# Nanobody mutations against a RelE/ParE family toxin

A tyrosine on one helix of the target, a bacterial type II toxin-antitoxin system RelE/ParE family toxin, met all three binding loops of the starting nanobody. All structures and binding outcomes here were computed predictions, and none was measured in an experiment.

Target: MRIFKTRHFQRWVRKTALSDAALRKAVQEMTAGLIDTDLGGGVVKKRIGLAGRGKRGGARTLVATNKGNRWFFLFGFEKSERDNIGGDELQALQAYAADLLLLSAAHLDAAVADGALLEITDD

Starting nanobody: QVQLVESGGGLVQAGGSLRLSCAASGRTFSVLVMGWFRQAPGKEREFVAAIFLRSGTTYYADSVKGRFTISRDNAKNTVYLQMNSLKPEDTAVYYCAAQGNSFVSVLGPEGYDYWGQGTQVTVSS

Predicted structure:
Amino acid sequence: MRIFKTRHFQRWVRKTALSDAALRKAVQEMTAGLIDTDLGGGVVKKRIGLAGRGKRGGARTLVATNKGNRWFFLFGFEKSERDNIGGDELQALQAYAADLLLLSAAHLDAAVADGALLEITDD
Amino acid sequence: QVQLVESGGGLVQAGGSLRLSCAASGRTFSVLVMGWFRQAPGKEREFVAAIFLRSGTTYYADSVKGRFTISRDNAKNTVYLQMNSLKPEDTAVYYCAAQGNSFVSVLGPEGYDYWGQGTQVTVSS
């Protein structure tokens, strides 16, 4: 099982209290079926609580996944930043998910080596 | 780092056709999306079409749907914009653009990391 962040997600998440460990735990929960919304097209929504904010003030993450061996954090936002995503944004995320989920292991390794994707590893 | 080179612009009469090409070079394996934007004098740059290079998923602005077709040739690292039934309103500089993994917006120019120099398309009445 491999877990990734896009550079866009990394720029956002670095401004939050979310760690790679919290993101790994969110993926473990999602593999157990704890997904807040399945948006279709390989995109799921997962809420992750933030310190000092209630559930309503926590982070929302959008993740590309085949619900198995591939998990890509694409986009994150707090409720204070926006309420939701629009229909055209969702279509774009689903297209990104389709492309990312077609990448071979060799392409993923190259993308990590180039810094285009950031891999979340154990420990 | 990716370089984009457009070609195929020119002068064409209304109702005519034109095909634009955009060749990508450099570290192209990291490019997920290629697309076309256009800018008429005094207007903001506007989205025309985009294609996701691996899935082939396409997007079009409403103003060009049914007339323009974006396509790809991954072996040549090239995308094409076939423009049919051209109108004077299509007159603009057309820019090729490419996305790595840096942004999720397909429709806005802020989502694109790399840009070509532009090619002029002029549609006469």

That tyrosine was Tyr96, with residues numbered sequentially along each chain and not by an antibody scheme. Every mutation was made in the nanobody, whose starting sequence served as the first lead.

## Tyrosine in place of Phe52

With tyrosine in place of Phe52, predicted binding was looser. In CDR2, the phenylalanine had rested against the target's Ala95, Tyr96 and Asp99. The variant could not be placed reliably, so its contacts could not explain the cost of the added hydroxyl.

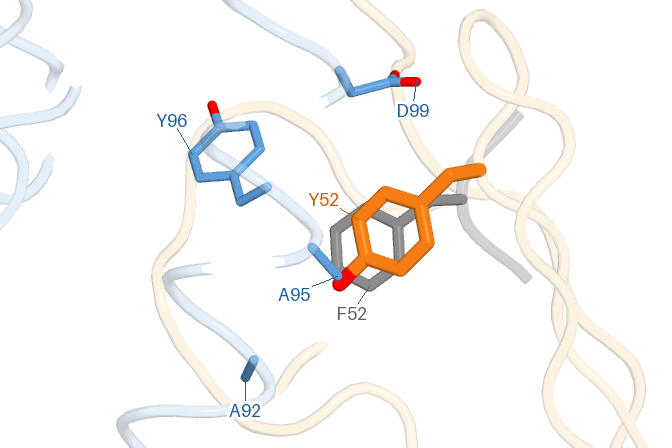
Tyrosine (orange) in place of Phe52 (gray), with target Ala95, Tyr96 and Asp99 (blue). Dashes in these pictures mark polar contacts in a single prediction; the text goes by what most predictions agree on, which may be fewer bonds.

## Asparagine in place of Ser55

Benchmarked against the current lead, asparagine in place of Ser55 ranked lower for predicted binding. This CDR2 serine had touched target Ala98 and hydrogen-bonded to Asp99 through both backbone and side chain. No dependable complex emerged, but a longer amide may have fitted that arrangement poorly.

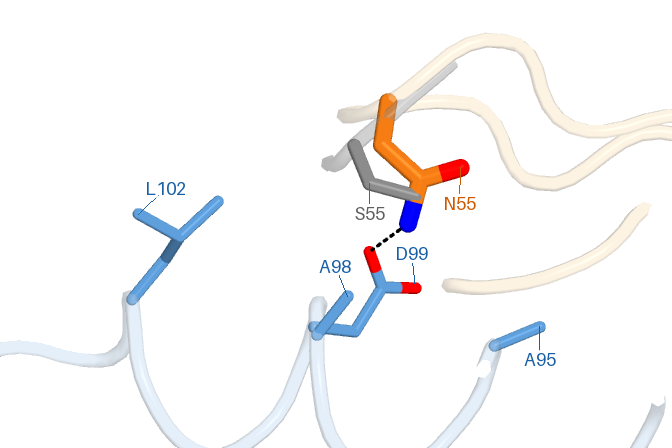
Asparagine in place of Ser55, with target Ala98 and Asp99.

## Glycine in place of Phe52

By the model's reckoning, glycine in place of Phe52 made a weaker binder. Its placement was uncertain, though removing the ring presumably uncovered the target helix around Ala95 and Tyr96 and made CDR2 more flexible.

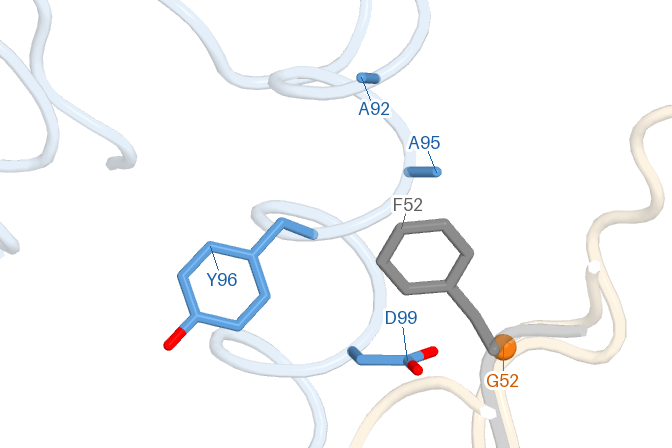
Glycine in place of Phe52, with target Ala95, Tyr96 and Asp99.

## Tyrosine in place of Ser55

Computationally, the binder carrying tyrosine in place of Ser55 bound less favorably than the current lead. Its binding geometry remained unresolved. As with asparagine, the side chain may have been too large to reproduce serine's close hydrogen bonding to target Asp99.

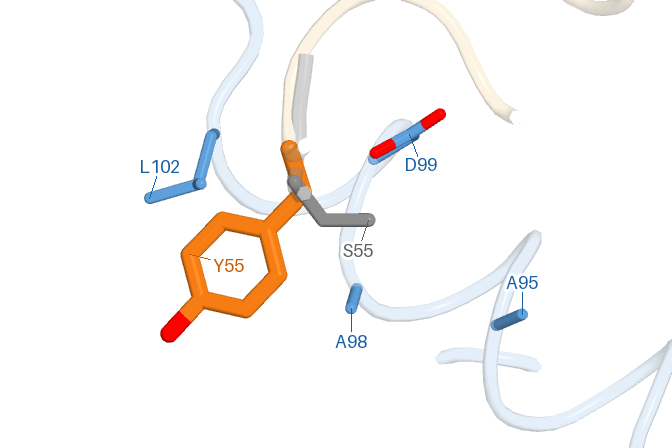
Tyrosine in place of Ser55, with target Ala98 and Asp99.

## Methionine in place of Asn101

Introducing methionine in place of Asn101 tightened predicted binding, and this variant became the current lead. The CDR3 asparagine had hydrogen-bonded to the backbone of target Ala116. Methionine instead lay against target Leu103, Ala111 and Leu117, while its backbone bonded to Tyr96. A flexible, nonpolar chain probably suited this hydrophobic patch better than an amide. Elsewhere, the binder's Arg27, Leu32 and Arg54 gained packing against target Asp114, Leu100 and Leu102, respectively.

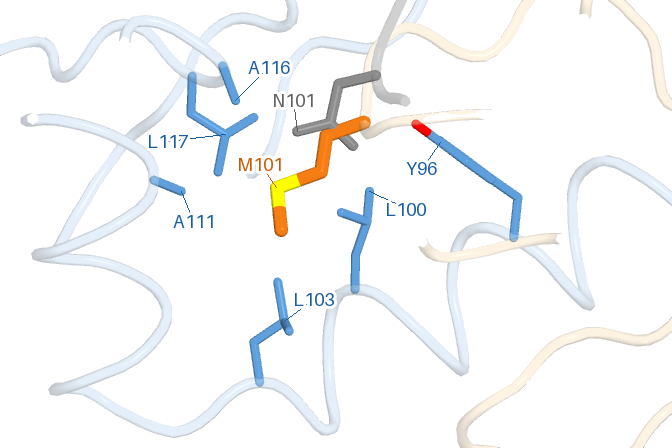
Methionine in place of Asn101, with target Tyr96, Leu103, Ala111, Ala116 and Leu117.

## Histidine in place of Leu53

Set against the current lead, histidine in place of Leu53 ranked about equally for predicted binding, so leucine stayed. Both residues hydrogen-bonded to target Asp99 through the CDR2 backbone, which likely explained why the side chain mattered little.

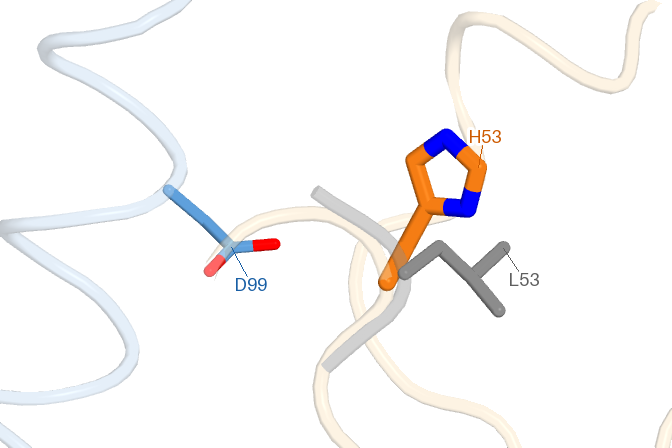
Histidine in place of Leu53, with target Asp99.

## Phenylalanine in place of Tyr59

The model judged the variant with phenylalanine in place of Tyr59 a stronger binder, and it became the current lead. This CDR2 position gave up hydrogen bonds to the backbone of target Gln91 and Ala92, while the ring stayed against both residues and Ala95. Those bonds may not have repaid the cost of stripping water from the hydroxyl.

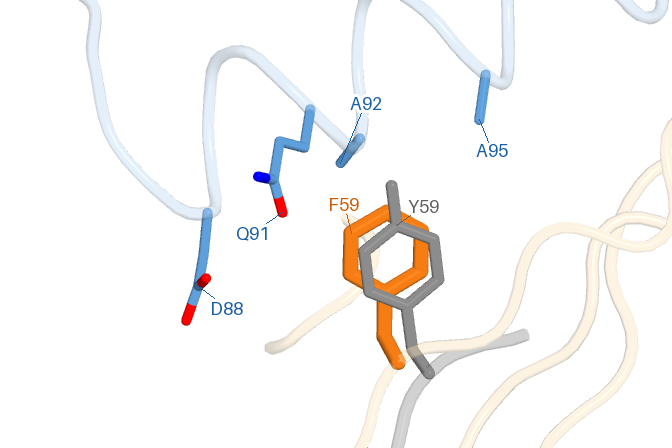
Phenylalanine in place of Tyr59, with target Gln91, Ala92 and Ala95.

## Valine in place of Met101

In the computation, the binder with valine in place of Met101 compared unfavorably with the current lead. Valine kept the backbone bond to target Tyr96 and the contact with Leu117, but exchanged Leu103 and Ala111 for Leu100 and Ala116. Hydrophobicity alone seemed insufficient without methionine's length and flexibility.

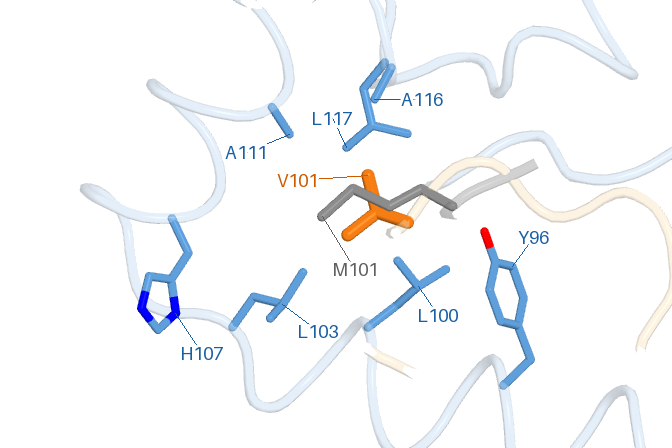
Valine in place of Met101, with target Leu100, Leu103, Ala111, Ala116 and Leu117.

## Methionine in place of Ser102

Putting methionine in place of Ser102 loosened predicted binding. This CDR3 position still touched target Arg7 but lost its hydrogen bond to the backbone of His8. A small hydroxyl group apparently served that polar partner better than a thioether could.

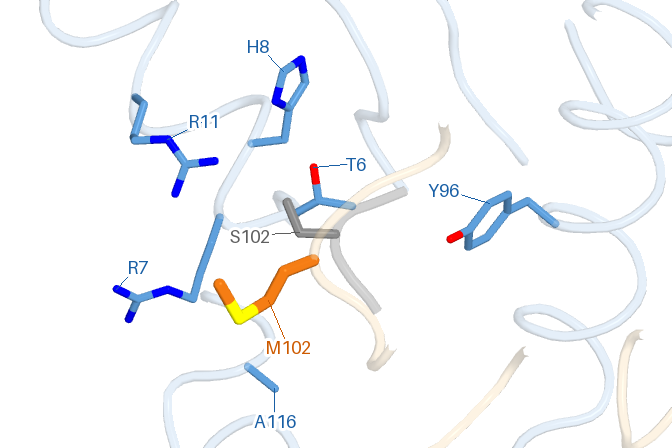
Methionine in place of Ser102, with target Arg7 and His8.

## Phenylalanine in place of Val106

Compared with the current lead, phenylalanine in place of Val106 ranked lower for modelled binding. Either CDR3 side chain touched only target Ala92. The binder's Gln99 gained a hydrogen bond to target Tyr96, but its Met101 lost contact with target Tyr96 and Leu103, and its Phe59 with Ala92. The extra bulk may have unsettled these neighbors.

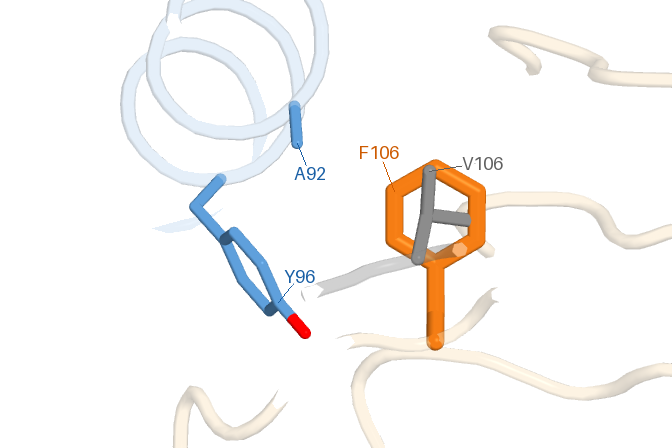
Phenylalanine in place of Val106, with target Ala92 and Tyr96.

## Aspartate in place of Phe59

By the model's estimate, aspartate in place of Phe59 made a far weaker binder. The ring had covered target Gln91, Ala92 and Ala95, whereas aspartate found no lasting contact. A short, charged group was probably a poor match for this alanine-rich surface.

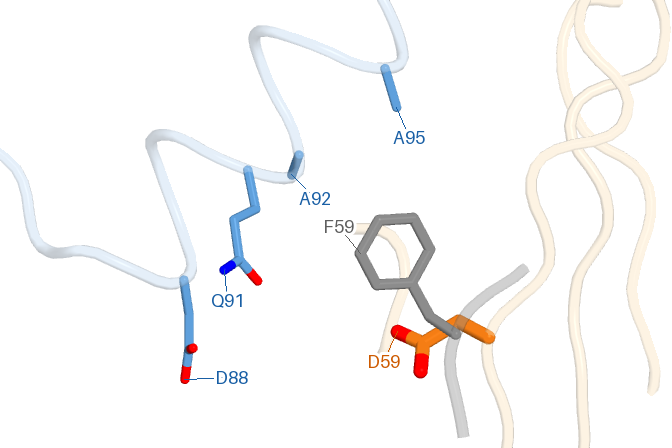
Aspartate in place of Phe59, with target Asp88, Gln91, Ala92 and Ala95.

## Asparagine in place of Phe103

Computationally, the binder carrying asparagine in place of Phe103 bound less well than the current lead. The CDR3 backbone bond to target Tyr96 survived, but the ring's packing against Phe75, Ala92 and Tyr96 vanished. New backbone bonds from the binder's Gly100 and Ser102 apparently could not replace that nonpolar contact.

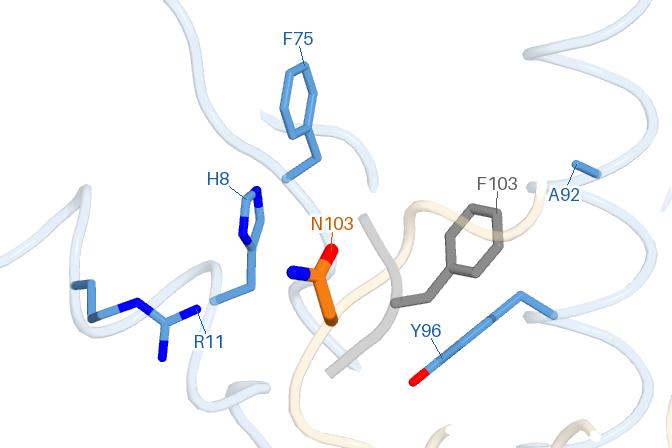
Asparagine in place of Phe103, with target Phe75, Ala92 and Tyr96.

## Glutamate in place of Phe59

With glutamate in place of Phe59, predicted binding was far looser. Despite being longer than aspartate, it also held no stable contact, and the binder's Met101 and Ser102 lost hydrogen bonds. Both acids probably suffered from losing the ring, and perhaps from repulsion by target Asp88.

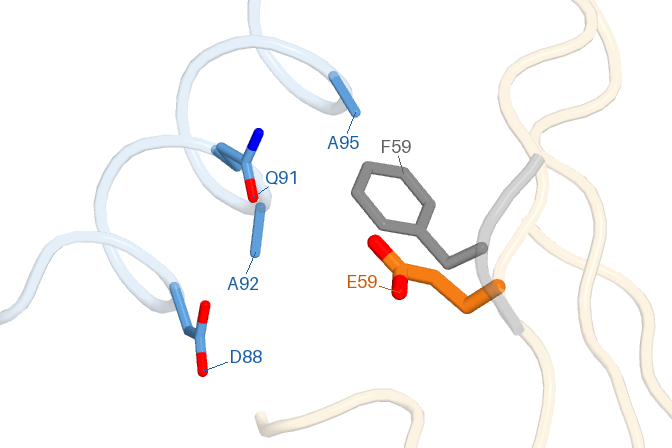
Glutamate in place of Phe59, with target Asp88, Gln91, Ala92 and Ala95.

## Arginine in place of Phe52

Benchmarked against the current lead, arginine in place of Phe52 ranked far lower for predicted binding. Arginine still touched target Ala95 and Tyr96, adding a salt bridge to Asp99 and a hydrogen bond to the Ala92 backbone. However, the binder's Leu53 lost its bond to target Asp99, and its Phe29 and Leu32 each lost a packing contact. Burying a charge here may have cost more than the new bonds returned.

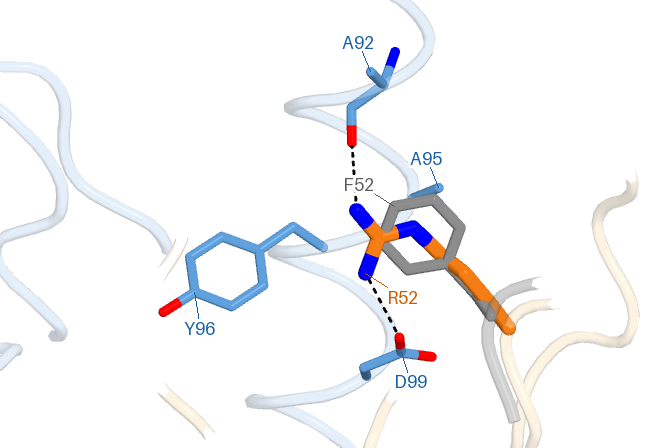
Arginine in place of Phe52, with target Ala92, Ala95, Tyr96 and Asp99.

## Tyrosine in place of Phe29

The model rated the variant with tyrosine in place of Phe29 about as good a binder as the current lead, so phenylalanine stayed. The CDR1 ring remained against target Ala110 and swapped packing against Asp114 for a hydrogen bond, seemingly an even trade.

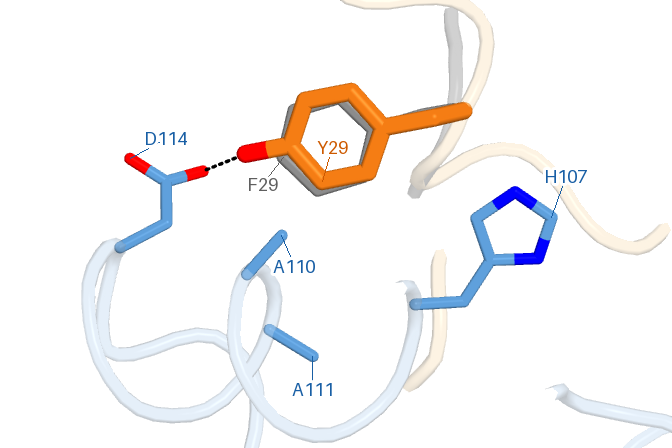
Tyrosine in place of Phe29, with target Ala110 and Asp114.

## Tyrosine in place of Arg54

As computed, the binder carrying tyrosine in place of Arg54 bound more favorably and became the current lead. This CDR2 position kept its backbone bond to target Asp99 and its packing against Asp99, Leu102 and Leu103, and now reached His107. A broad ring plausibly covered the leucines better than a charged chain. The binder's Phe52 and Ser102 also gained contacts, while its Phe59 and Met101 lost some packing.

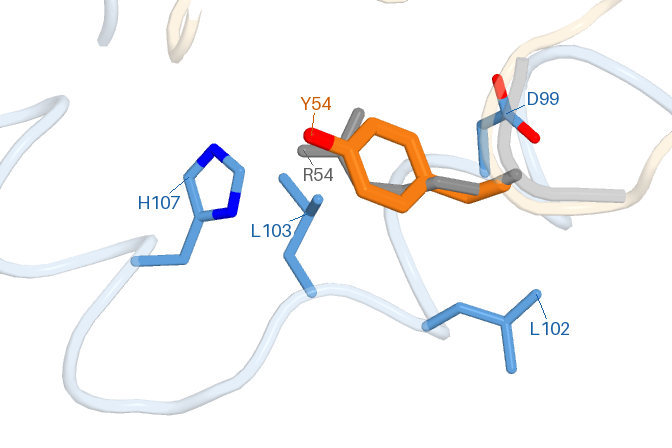
Tyrosine in place of Arg54, with target Asp99, Leu102, Leu103 and His107.

## Tyrosine in place of Phe52, revisited

Introducing tyrosine in place of Phe52 on this lead again loosened predicted binding. The ring kept target Ala95, Tyr96 and Asp99 but lost Ala92, and the binder's Ser102 lost hydrogen bonds to target Arg7 and Tyr96. Together with glycine and arginine, this suggested a site suited to a purely nonpolar ring.

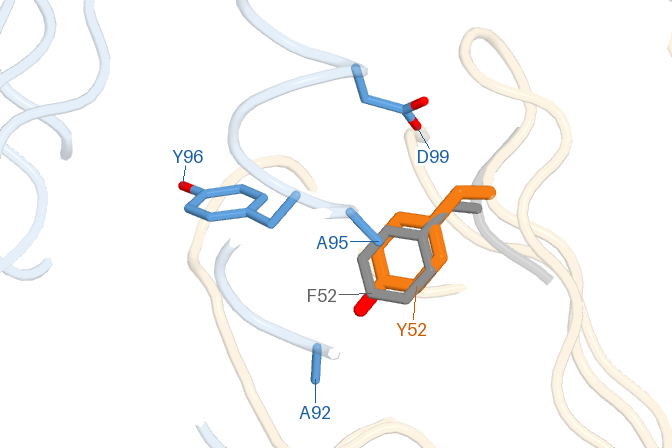
Tyrosine in place of Phe52, with target Ala92, Ala95, Tyr96 and Asp99.

## The resulting design and the target's preferences

The best design carried tyrosine in place of Arg54, phenylalanine in place of Tyr59 and methionine in place of Asn101. It ranked far above the start for predicted binding, with a confidently modelled interface.

Final nanobody: QVQLVESGGGLVQAGGSLRLSCAASGRTFSVLVMGWFRQAPGKEREFVAAIFLYSGTTFYADSVKGRFTISRDNAKNTVYLQMNSLKPEDTAVYYCAAQGMSFVSVLGPEGYDYWGQGTQVTVSS

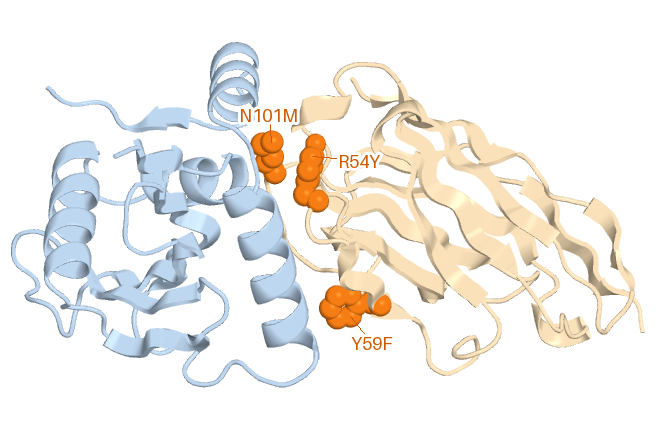
The final complex, with the target pale blue, the binder pale orange and the side chains that differ from the start as orange spheres.

The predictions favored nonpolar coverage of the target's helices around hydrogen bonds to its Tyr96 and Asp99. On the binder, that meant phenylalanines at 52, 59 and 103 along the helix bearing Tyr96, tyrosine at 54 over the target's leucines, and a long, flexible hydrophobic chain at 101. Small, hydrogen-bonding serines were preferred at 55 and 102, and compact valine at 106. Position 53 tolerated histidine, and position 29 tolerated tyrosine.

The predictions disfavored extra bulk at binder positions 55, 102 and 106, ring hydroxyls at 52 and 59, and loss of the ring at 52 or 103. The largest predicted penalties came from replacing the ring at 52 or 59 with a charged side chain, even where a salt bridge formed.